The target is a pentapeptide repeat-containing protein from Paenibacillaceae.

Target sequence: MRIHTELTLAEFKELLRSGENHFSNIEVIESGELHDYNLDEVVFEECILTLDFSSSTFRKAKVIDSNIKTCIFANANLSNAEFINNSIEHCIFSHADITGITFVQNSRYSSECTLQDLMELVKE

Starting nanobody binder, numbered sequentially along the chain: QVQLQESGGGLVQAGGSLRLSCAASGSISRFAILGWYRQAPGKQRELLASILQDGRTDYADSVKDRFTISRDNAKNTVYLQINSLKPEDTAVYYCNSEKLGRRDNSIQYWGQGTQVTVSS

In silico complex, binder last:
């Protein structure tokens, strides 16, 4: 069992600013905005996030085995990212760039959310 | 563990209003999803309204023009304003909170409920 780490939003933002891009088994315990952030190639695995990433970039990012319910990816660049085995209820994907995305085994409201479903969610 | 206690129910004439309160024994700022449900005798519990940690709200179609959910993190309290009440709104009203866990392992906390009775 990996140690579960709770971070405030301020602590999480500081880690990003310091160059950390691999987060395993963390929980960011506050909601809040990370608009226009560069999160390219970030790795979130086994994380709990409730953040607004509107207009941020996640090129080639990996979001795996995570609970990201309520996160916002509006207008985000998700090109070539991997979203695998996540909980995504209440997420917003409006106008996100999903070119080349790997999107498998994600759960939305007790059902699999497929890539086809995601293609509709980006249209609003 | 968080305990939830609803209050503000009672007997009201049709067309009236009530404000329900849900007091938490601890901080609600970390709950991603807070909600109000109701259950009438012999019926299934139904979701009426939810409010997210970031302030977004959602309402069941049956109540969206009459009910308003809100939260006050400083007071650790969730409110449901219920207006233009009808006899069919008679039910026990429950608040619920969801603390997100790993993946699909969220924990839900329920209050004991408060009775709302609407007379015609």
């Amino acid at each position: 069992m990996r140690i579960h780490t709770e971070l405030t939003l301020a602590e999480f933002k500081e880690l990003l600013r310091s160059g950390e891009n691999h987060f395993s088994n963390i929980e960011v315990i506050e909601s809040g905005e990370l608009h226009d952030y560069n999160l390219d190639e970030v790795v979130f695995e086994e994380c709990i996030l409730t953040l607004d990433f509107s207009s941020s970039t996640f090129r080639k990012a990996k979001v795996i085995d995570s609970n990201i319910k309520t996160c916002i990816f509006a207008n985000a660049n998700l090109s070539n990212a991997e979203f695998i085995n996540n909980s995504i209820e209440h997420c917003i994907f409006s106008h996100a760039d999903i070119t080349g995305i790997t999107f498998v085994q994600n759960s939305r409201y007790s059902s699999e959310c497929t890539l086809q479903d995601l293609m509709e969610l980006v249209k609003e | 563990q968080v305990q939830l206690q609803e209050s503000g129910g009672g007997l009201v004439q049709a067309g009236g209003s009530l404000r329900l309160s849900c007091a938490a024994s601890g901080s609600i700022s970390r709950f991603a999803i807070l909600g109000w449900y109701r259950q009438a005798p012999g019926k299934q519990r139904e979701l009426l309204a939810s409010i997210l940690q970031d302030g977004r709200t959602d309402y069941a179609d049956s109540v969206k023009d009459r009910f308003t959910i809100s939260r006050d993190n400083a007071k650790n309290t969730v409110y449901l304003q219920i207006n233009s009440l009808k006899p069919e709104d008679t039910a026990v009203y429950y608040c619920n909170s969801e603390k997100l866990g790993r993946r699909d392992n969220s924990i839900q906390y329920w209050g004991q409920g408060t009775q709302v009775t609407v007379s015609s």

All structures and binding effects here are model predictions, and experiments might show something different.

## Design 1: D54->F

Binder D54, in CDR2, only grazes target S31, T70 and I72. What does D54->F do?

Prediction: Computed binding goes down, and the starting design remains the parent. F54 lies against target S31, G32, L51, D52 and I72, but its neighbors lose contacts: binder L52 with target T70, Q53 with T50, and R56 with I72. The ring seems to make room for itself at their expense.

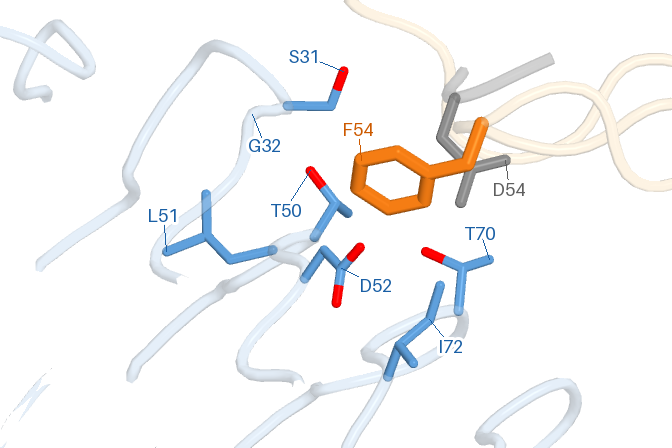
D54->F near target S31, G32, L51, D52 and I72, with the old side chain in gray, the new one in orange and target residues in blue. Only one of the repeated predictions is pictured each time, with dashes for its possible hydrogen bonds; the discussion ignores those that don't recur across predictions.

## Design 2: L100->V

In CDR3, binder L100 rests against target I48, N67 and K69. How does the shorter side chain of L100->V fare?

Prediction: It is predicted to bind much worse. V100 still touches target I48 and N67 but no longer K69, suggesting that leucine's reach is needed to cover this patch.

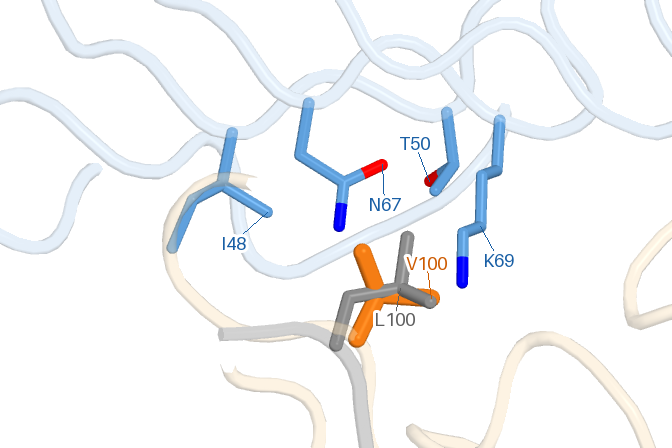
L100->V with target I48, T50, N67 and K69.

## Design 3: A32->M

Binder A32, in CDR1, sits at the edge of contact with target T50 and T70. What happens with A32->M?

Prediction: The calculation strongly disfavors it. M32 packs against target T50, and the contacts do not explain the penalty. There may be too little room for a long side chain.

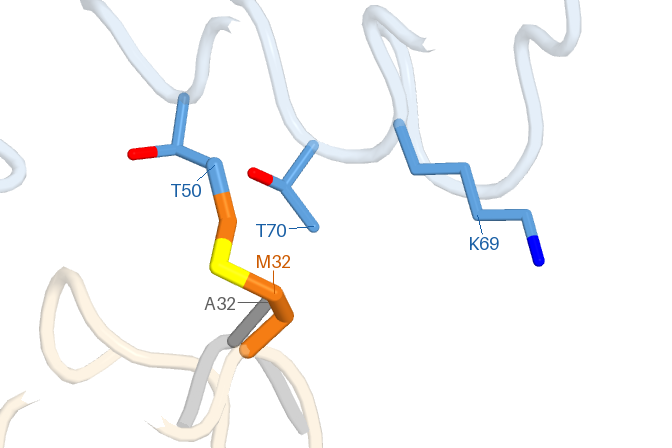
A32->M beside target T50, K69 and T70.

## Design 4: D54->G and D58->E

Binder D54 brushes target S31, T70 and I72, while D58, also in CDR2, has no lasting contact. What comes of combining D54->G and D58->E?

Prediction: The pair is predicted to strengthen binding, and this design becomes the parent. The G54 backbone hydrogen-bonds to target S31, and E58 both packs against and hydrogen-bonds to target H90. Binder I33 also gains contact with target T70, and binder Q53 bonds to the backbone of target I29. Glycine may let the loop settle closer while glutamate adds reach, but neither mutation is tested alone.

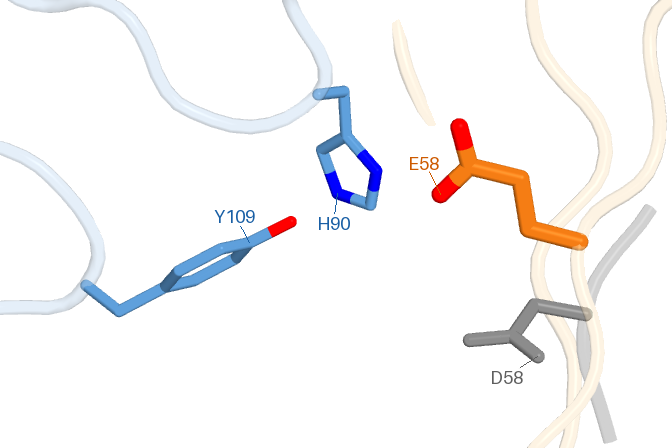
D58->E with target H90 and Y109.

## Design 5: R56->N

Binder R56, in CDR2, hydrogen-bonds to the backbone of target T70 and H90 and lies along I72 and I92. What is the effect of R56->N?

Prediction: It underperforms the parent in silico. N56 makes only glancing contact with target I72. Asparagine can donate hydrogen bonds, but is probably too short to reach the backbone groups that arginine uses.

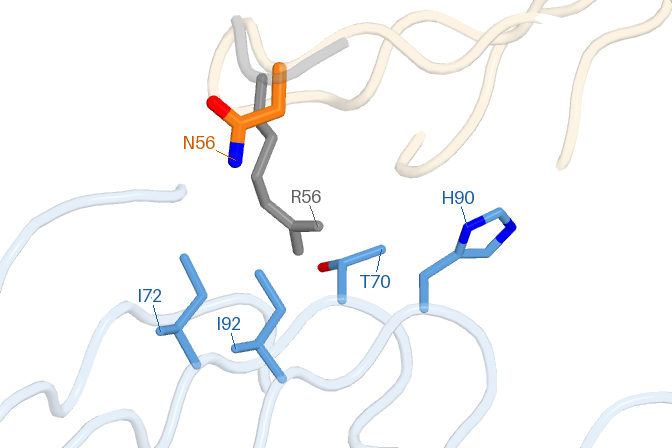
R56->N among target T70, I72, H90 and I92.

## Design 6: E58->Y

The parent's E58 touches target H90 and forms a hydrogen bond with it. How does E58->Y compare?

Prediction: Computed binding drops sharply. Y58 keeps the packing on target H90 without the hydrogen bond. Farther away, binder R30 loses its salt bridge to target E27, and both R30 and Q53 lose their contacts with target I29. The bulky ring may shift how the whole binder sits.

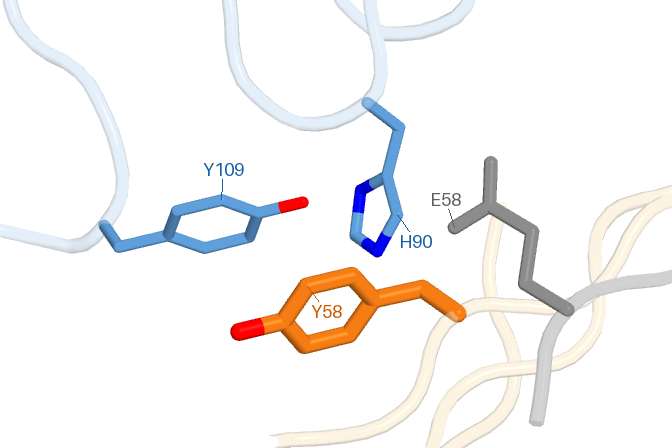
E58->Y next to target H90 and Y109.

## Design 7: R30->Y and E58->Y

Binder R30, in CDR1, forms salt bridges with target E6 and E27 and touches I29, while binder E58 bonds to target H90. What if R30->Y accompanies E58->Y?

Prediction: This design is predicted to bind far worse than the parent. Y30 finds no stable partner, and Y58 again only packs against target H90. Hydrogen bonds from binder Q53 to target I29 and binder D104 to target S87 also disappear. Removing a positive charge beside glutamates is plausibly costly, but E58->Y carries a large penalty alone, so the share of R30->Y is unclear.

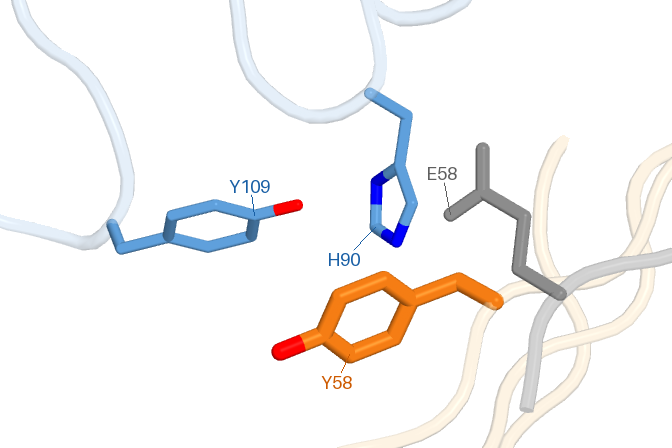
E58->Y, one of this design's mutations, with target H90 and Y109.

## Design 8: R102->L

Binder R102, in CDR3, hydrogen-bonds to target N25. What does the nonpolar replacement R102->L bring?

Prediction: Computed binding is about level, so the parent stays. L102 contacts target R2, H4, E46, I48 and S66. However, binder R103 leaves target D65 and comes near the like charge of target R2, and binder D104 loses its bond to target S87. The gains and losses appear to cancel.

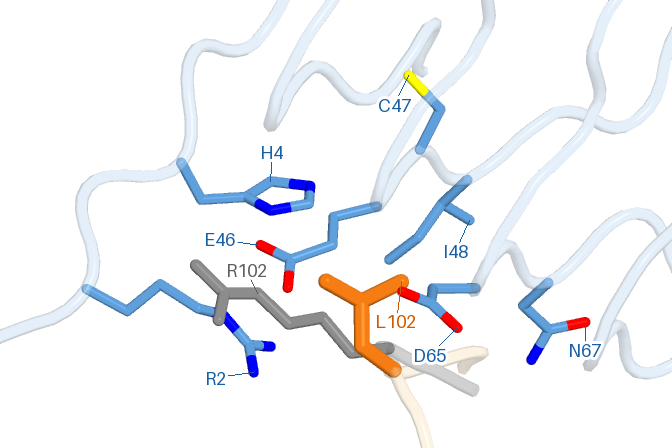
R102->L with target R2, H4, E46, I48, D65 and N67.

## Design 9: G101->L

Binder G101, in CDR3, uses its backbone to hydrogen-bond to target N67. What follows from adding a side chain with G101->L?

Prediction: The calculation shows no clear preference, and the mutation is not kept. L101 makes the same backbone bond, while the backbone of binder N105 takes over from binder S106 in bonding to target N67. This position seems to contribute mainly through its main chain.

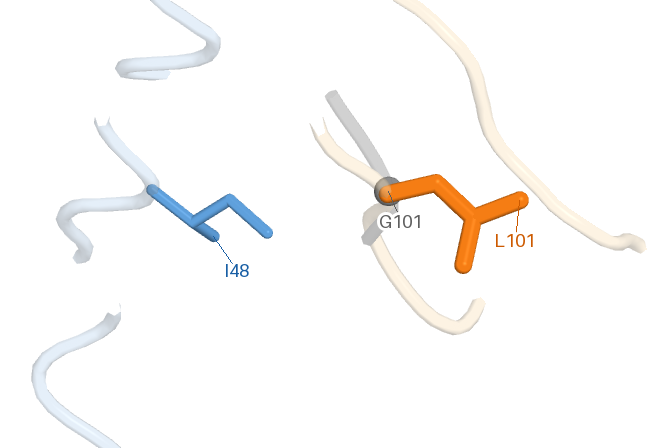
G101->L near target I48.

## Design 10: G54->D and L100->R

The backbone of binder G54 bonds to target S31, and binder L100 covers target I48, N67 and K69. How do G54->D and L100->R perform together?

Prediction: They are predicted to weaken binding greatly. D54 returns to grazing target S31, T70 and I72. R100 keeps contact with target I48 but leaves N67 and K69, instead forming a salt bridge with E27 and hydrogen bonds to T50 and the backbone of V28 and I29. Binder D104 and S106 lose their bonds to target S87 and N67, respectively. Giving up leucine's patch may cost more than the new polar contacts repay, though the effects of the two mutations cannot be separated.

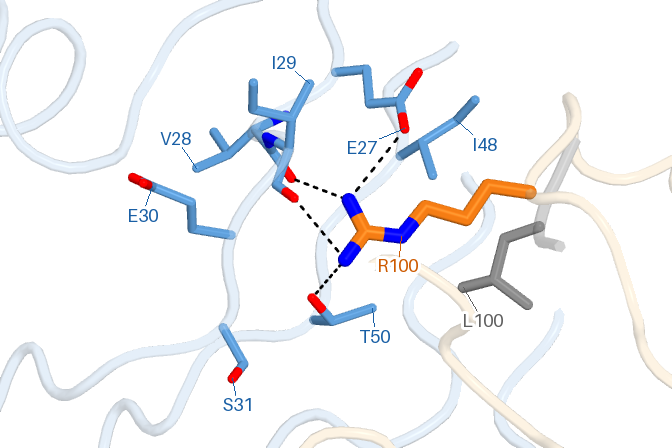
L100->R with target E27, V28, I29, I48 and T50.

## Design 11: L52->F

In CDR2, binder L52 sits against target T70 and H90. What does an aromatic ring do here, in L52->F?

Prediction: It outperforms the parent in silico and is carried forward. F52 touches the same target residues, while binder E58 stops packing against target H90 but keeps its hydrogen bond. With no new partners to explain the gain, a plausible reason is that the flat ring fits the threonine and histidine more snugly.

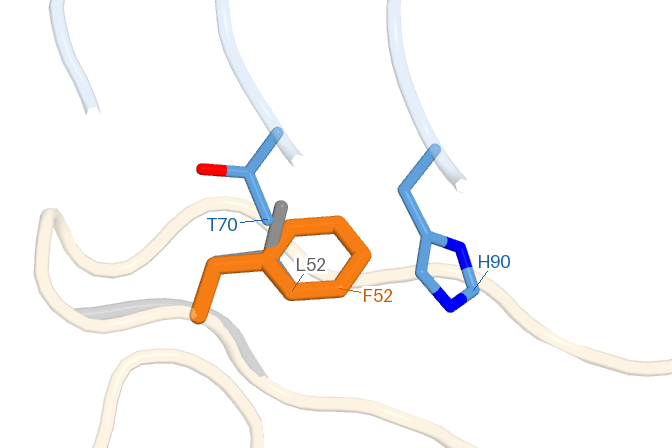
L52->F against target T70 and H90.

## Design 12: G101->L and S106->T

Binder G101 and S106, both in CDR3, hydrogen-bond to target N67, the former through its backbone. What is the result of G101->L with S106->T?

Prediction: Computed binding hardly moves, and neither mutation is retained. L101 preserves the backbone bond, whereas T106 lets go of target N67 and just brushes K69. As with G101->L alone, the backbone of binder N105 bonds to target N67, which may make up for the loss.

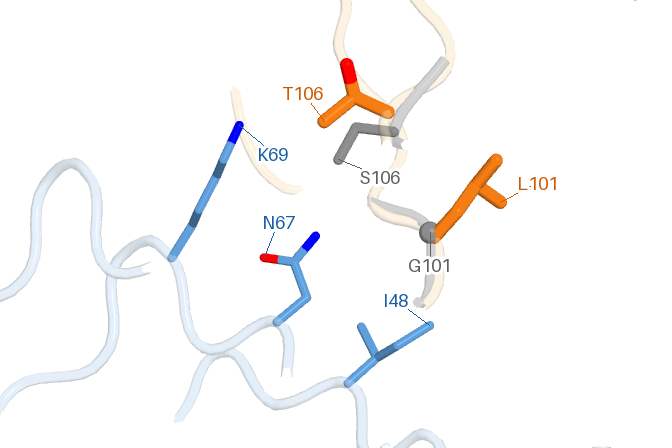
G101->L and S106->T with target I48, N67 and K69.

## Design 13: S50->P and R56->K

Binder S50, in CDR2, lightly touches target H90. Binder R56 bonds to the backbone of target T70 and H90 and packs against I72 and I92. What do S50->P and R56->K do?

Prediction: The combination is heavily disfavored by the calculation. P50 has no persistent contact, and K56 only skims target I92. Binder L100 gains contact with target T50, but binder Q53 and E58 lose their hydrogen bonds to the target. Lysine keeps the charge yet, like asparagine, lacks arginine's broad hydrogen-bonding tip. Proline may also distort the binder's strand, so either mutation could be responsible.

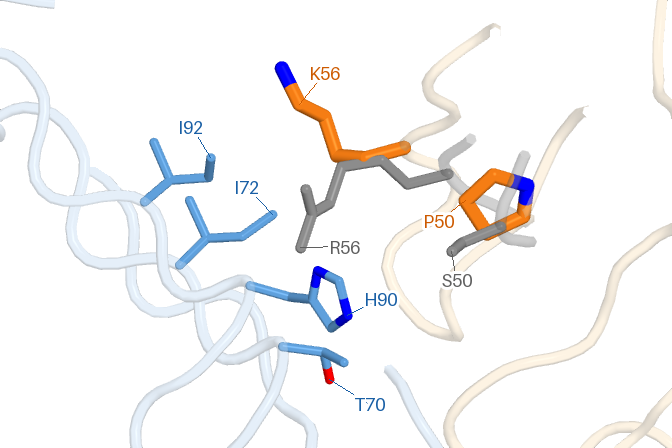
R56->K and S50->P with target T70, I72, H90 and I92.

## Design 14: Q53->R

Binder Q53, in CDR2, touches target S31 and hydrogen-bonds to T50 and the backbone of I29. How does Q53->R change things?

Prediction: It is predicted to bind about as well as the parent, which stays. R53 keeps the bond to target T50 and lies along I29, E30 and S31, without the backbone bond. Binder E58 regains packing on target H90, while binder R30 loses it on target I29. This looks like an even trade.

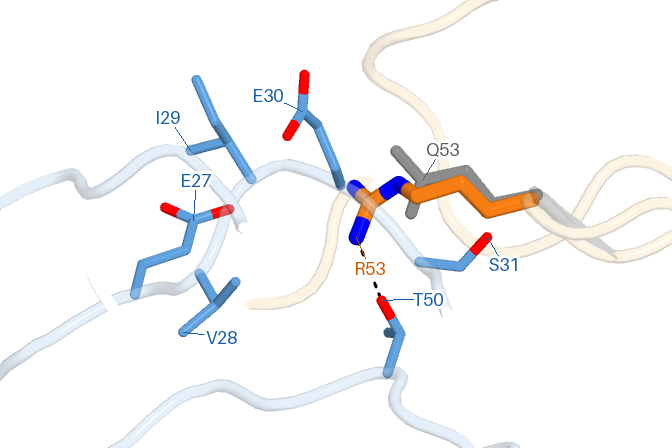
Q53->R with target E27, I29, E30, S31 and T50.

## Design 15: S106->N

Binder S106 hydrogen-bonds to target N67. What happens when S106->N swaps its hydroxyl for an amide?

Prediction: Computed binding goes up, and the mutation is kept. N106 also bonds to target N67. Nearby, binder R103 gains a salt bridge with target D65, and binder R102 loses contact with target E46. The longer side chain may hold CDR3 in a position that suits the new charge pairing.

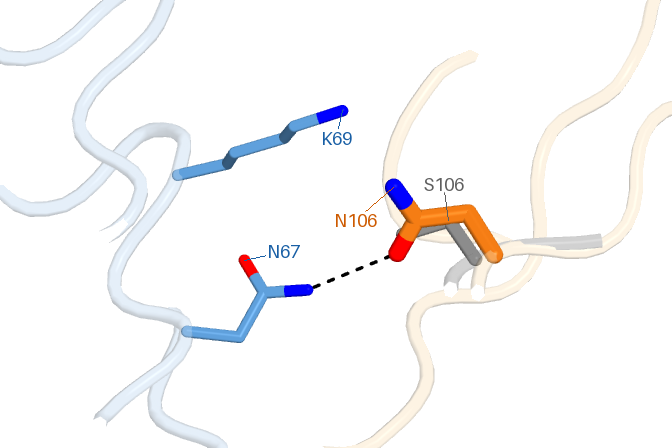
S106->N beside target N67 and K69.

## What the predictions favor

The best design overall is design 15, carrying L52->F, D54->G, D58->E and S106->N. It is predicted to bind far better than the start, and its modelled interface is confident.

Its sequence: QVQLQESGGGLVQAGGSLRLSCAASGSISRFAILGWYRQAPGKQRELLASIFQGGRTEYADSVKDRFTISRDNAKNTVYLQINSLKPEDTAVYYCNSEKLGRRDNNIQYWGQGTQVTVSS

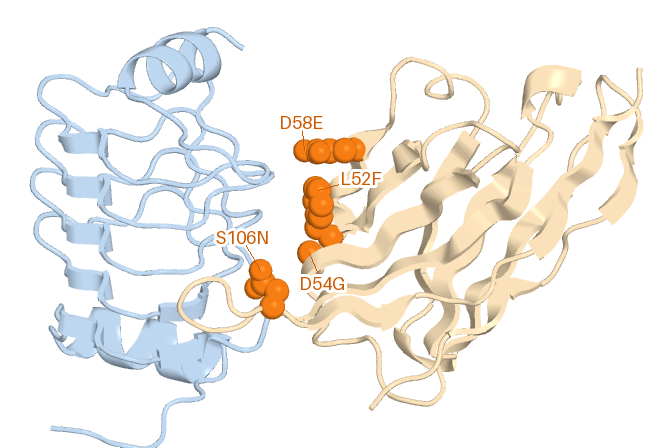
The whole final complex, with the target in pale blue, the binder in pale orange and side chains that differ from the start as orange spheres.

Around target T70 and H90, the predictions favor an aromatic ring at binder position 52 and arginine at 56 to reach the target backbone. Glutamate at 58, bonding to target H90, is favored together with glycine at 54. Binder position 53 accepts glutamine or arginine, either of which bonds to target T50.

In CDR3, they favor leucine at 100 over target I48, N67 and K69, and asparagine at 106 bonding to N67. Binder positions 101 and 102 tolerate leucine without a predicted gain. Complementary charges complete the modelled interface, though none is tested alone: binder R30 with target E6 and E27, binder R103 with target E46 and D65, and binder E98 and D104 with target K69.

The calculations argue against methionine at binder position 32, large rings at 54 or 58, and shorter side chains at 56 or 100. Extra contacts at one position often bring no predicted benefit when neighboring residues lose theirs.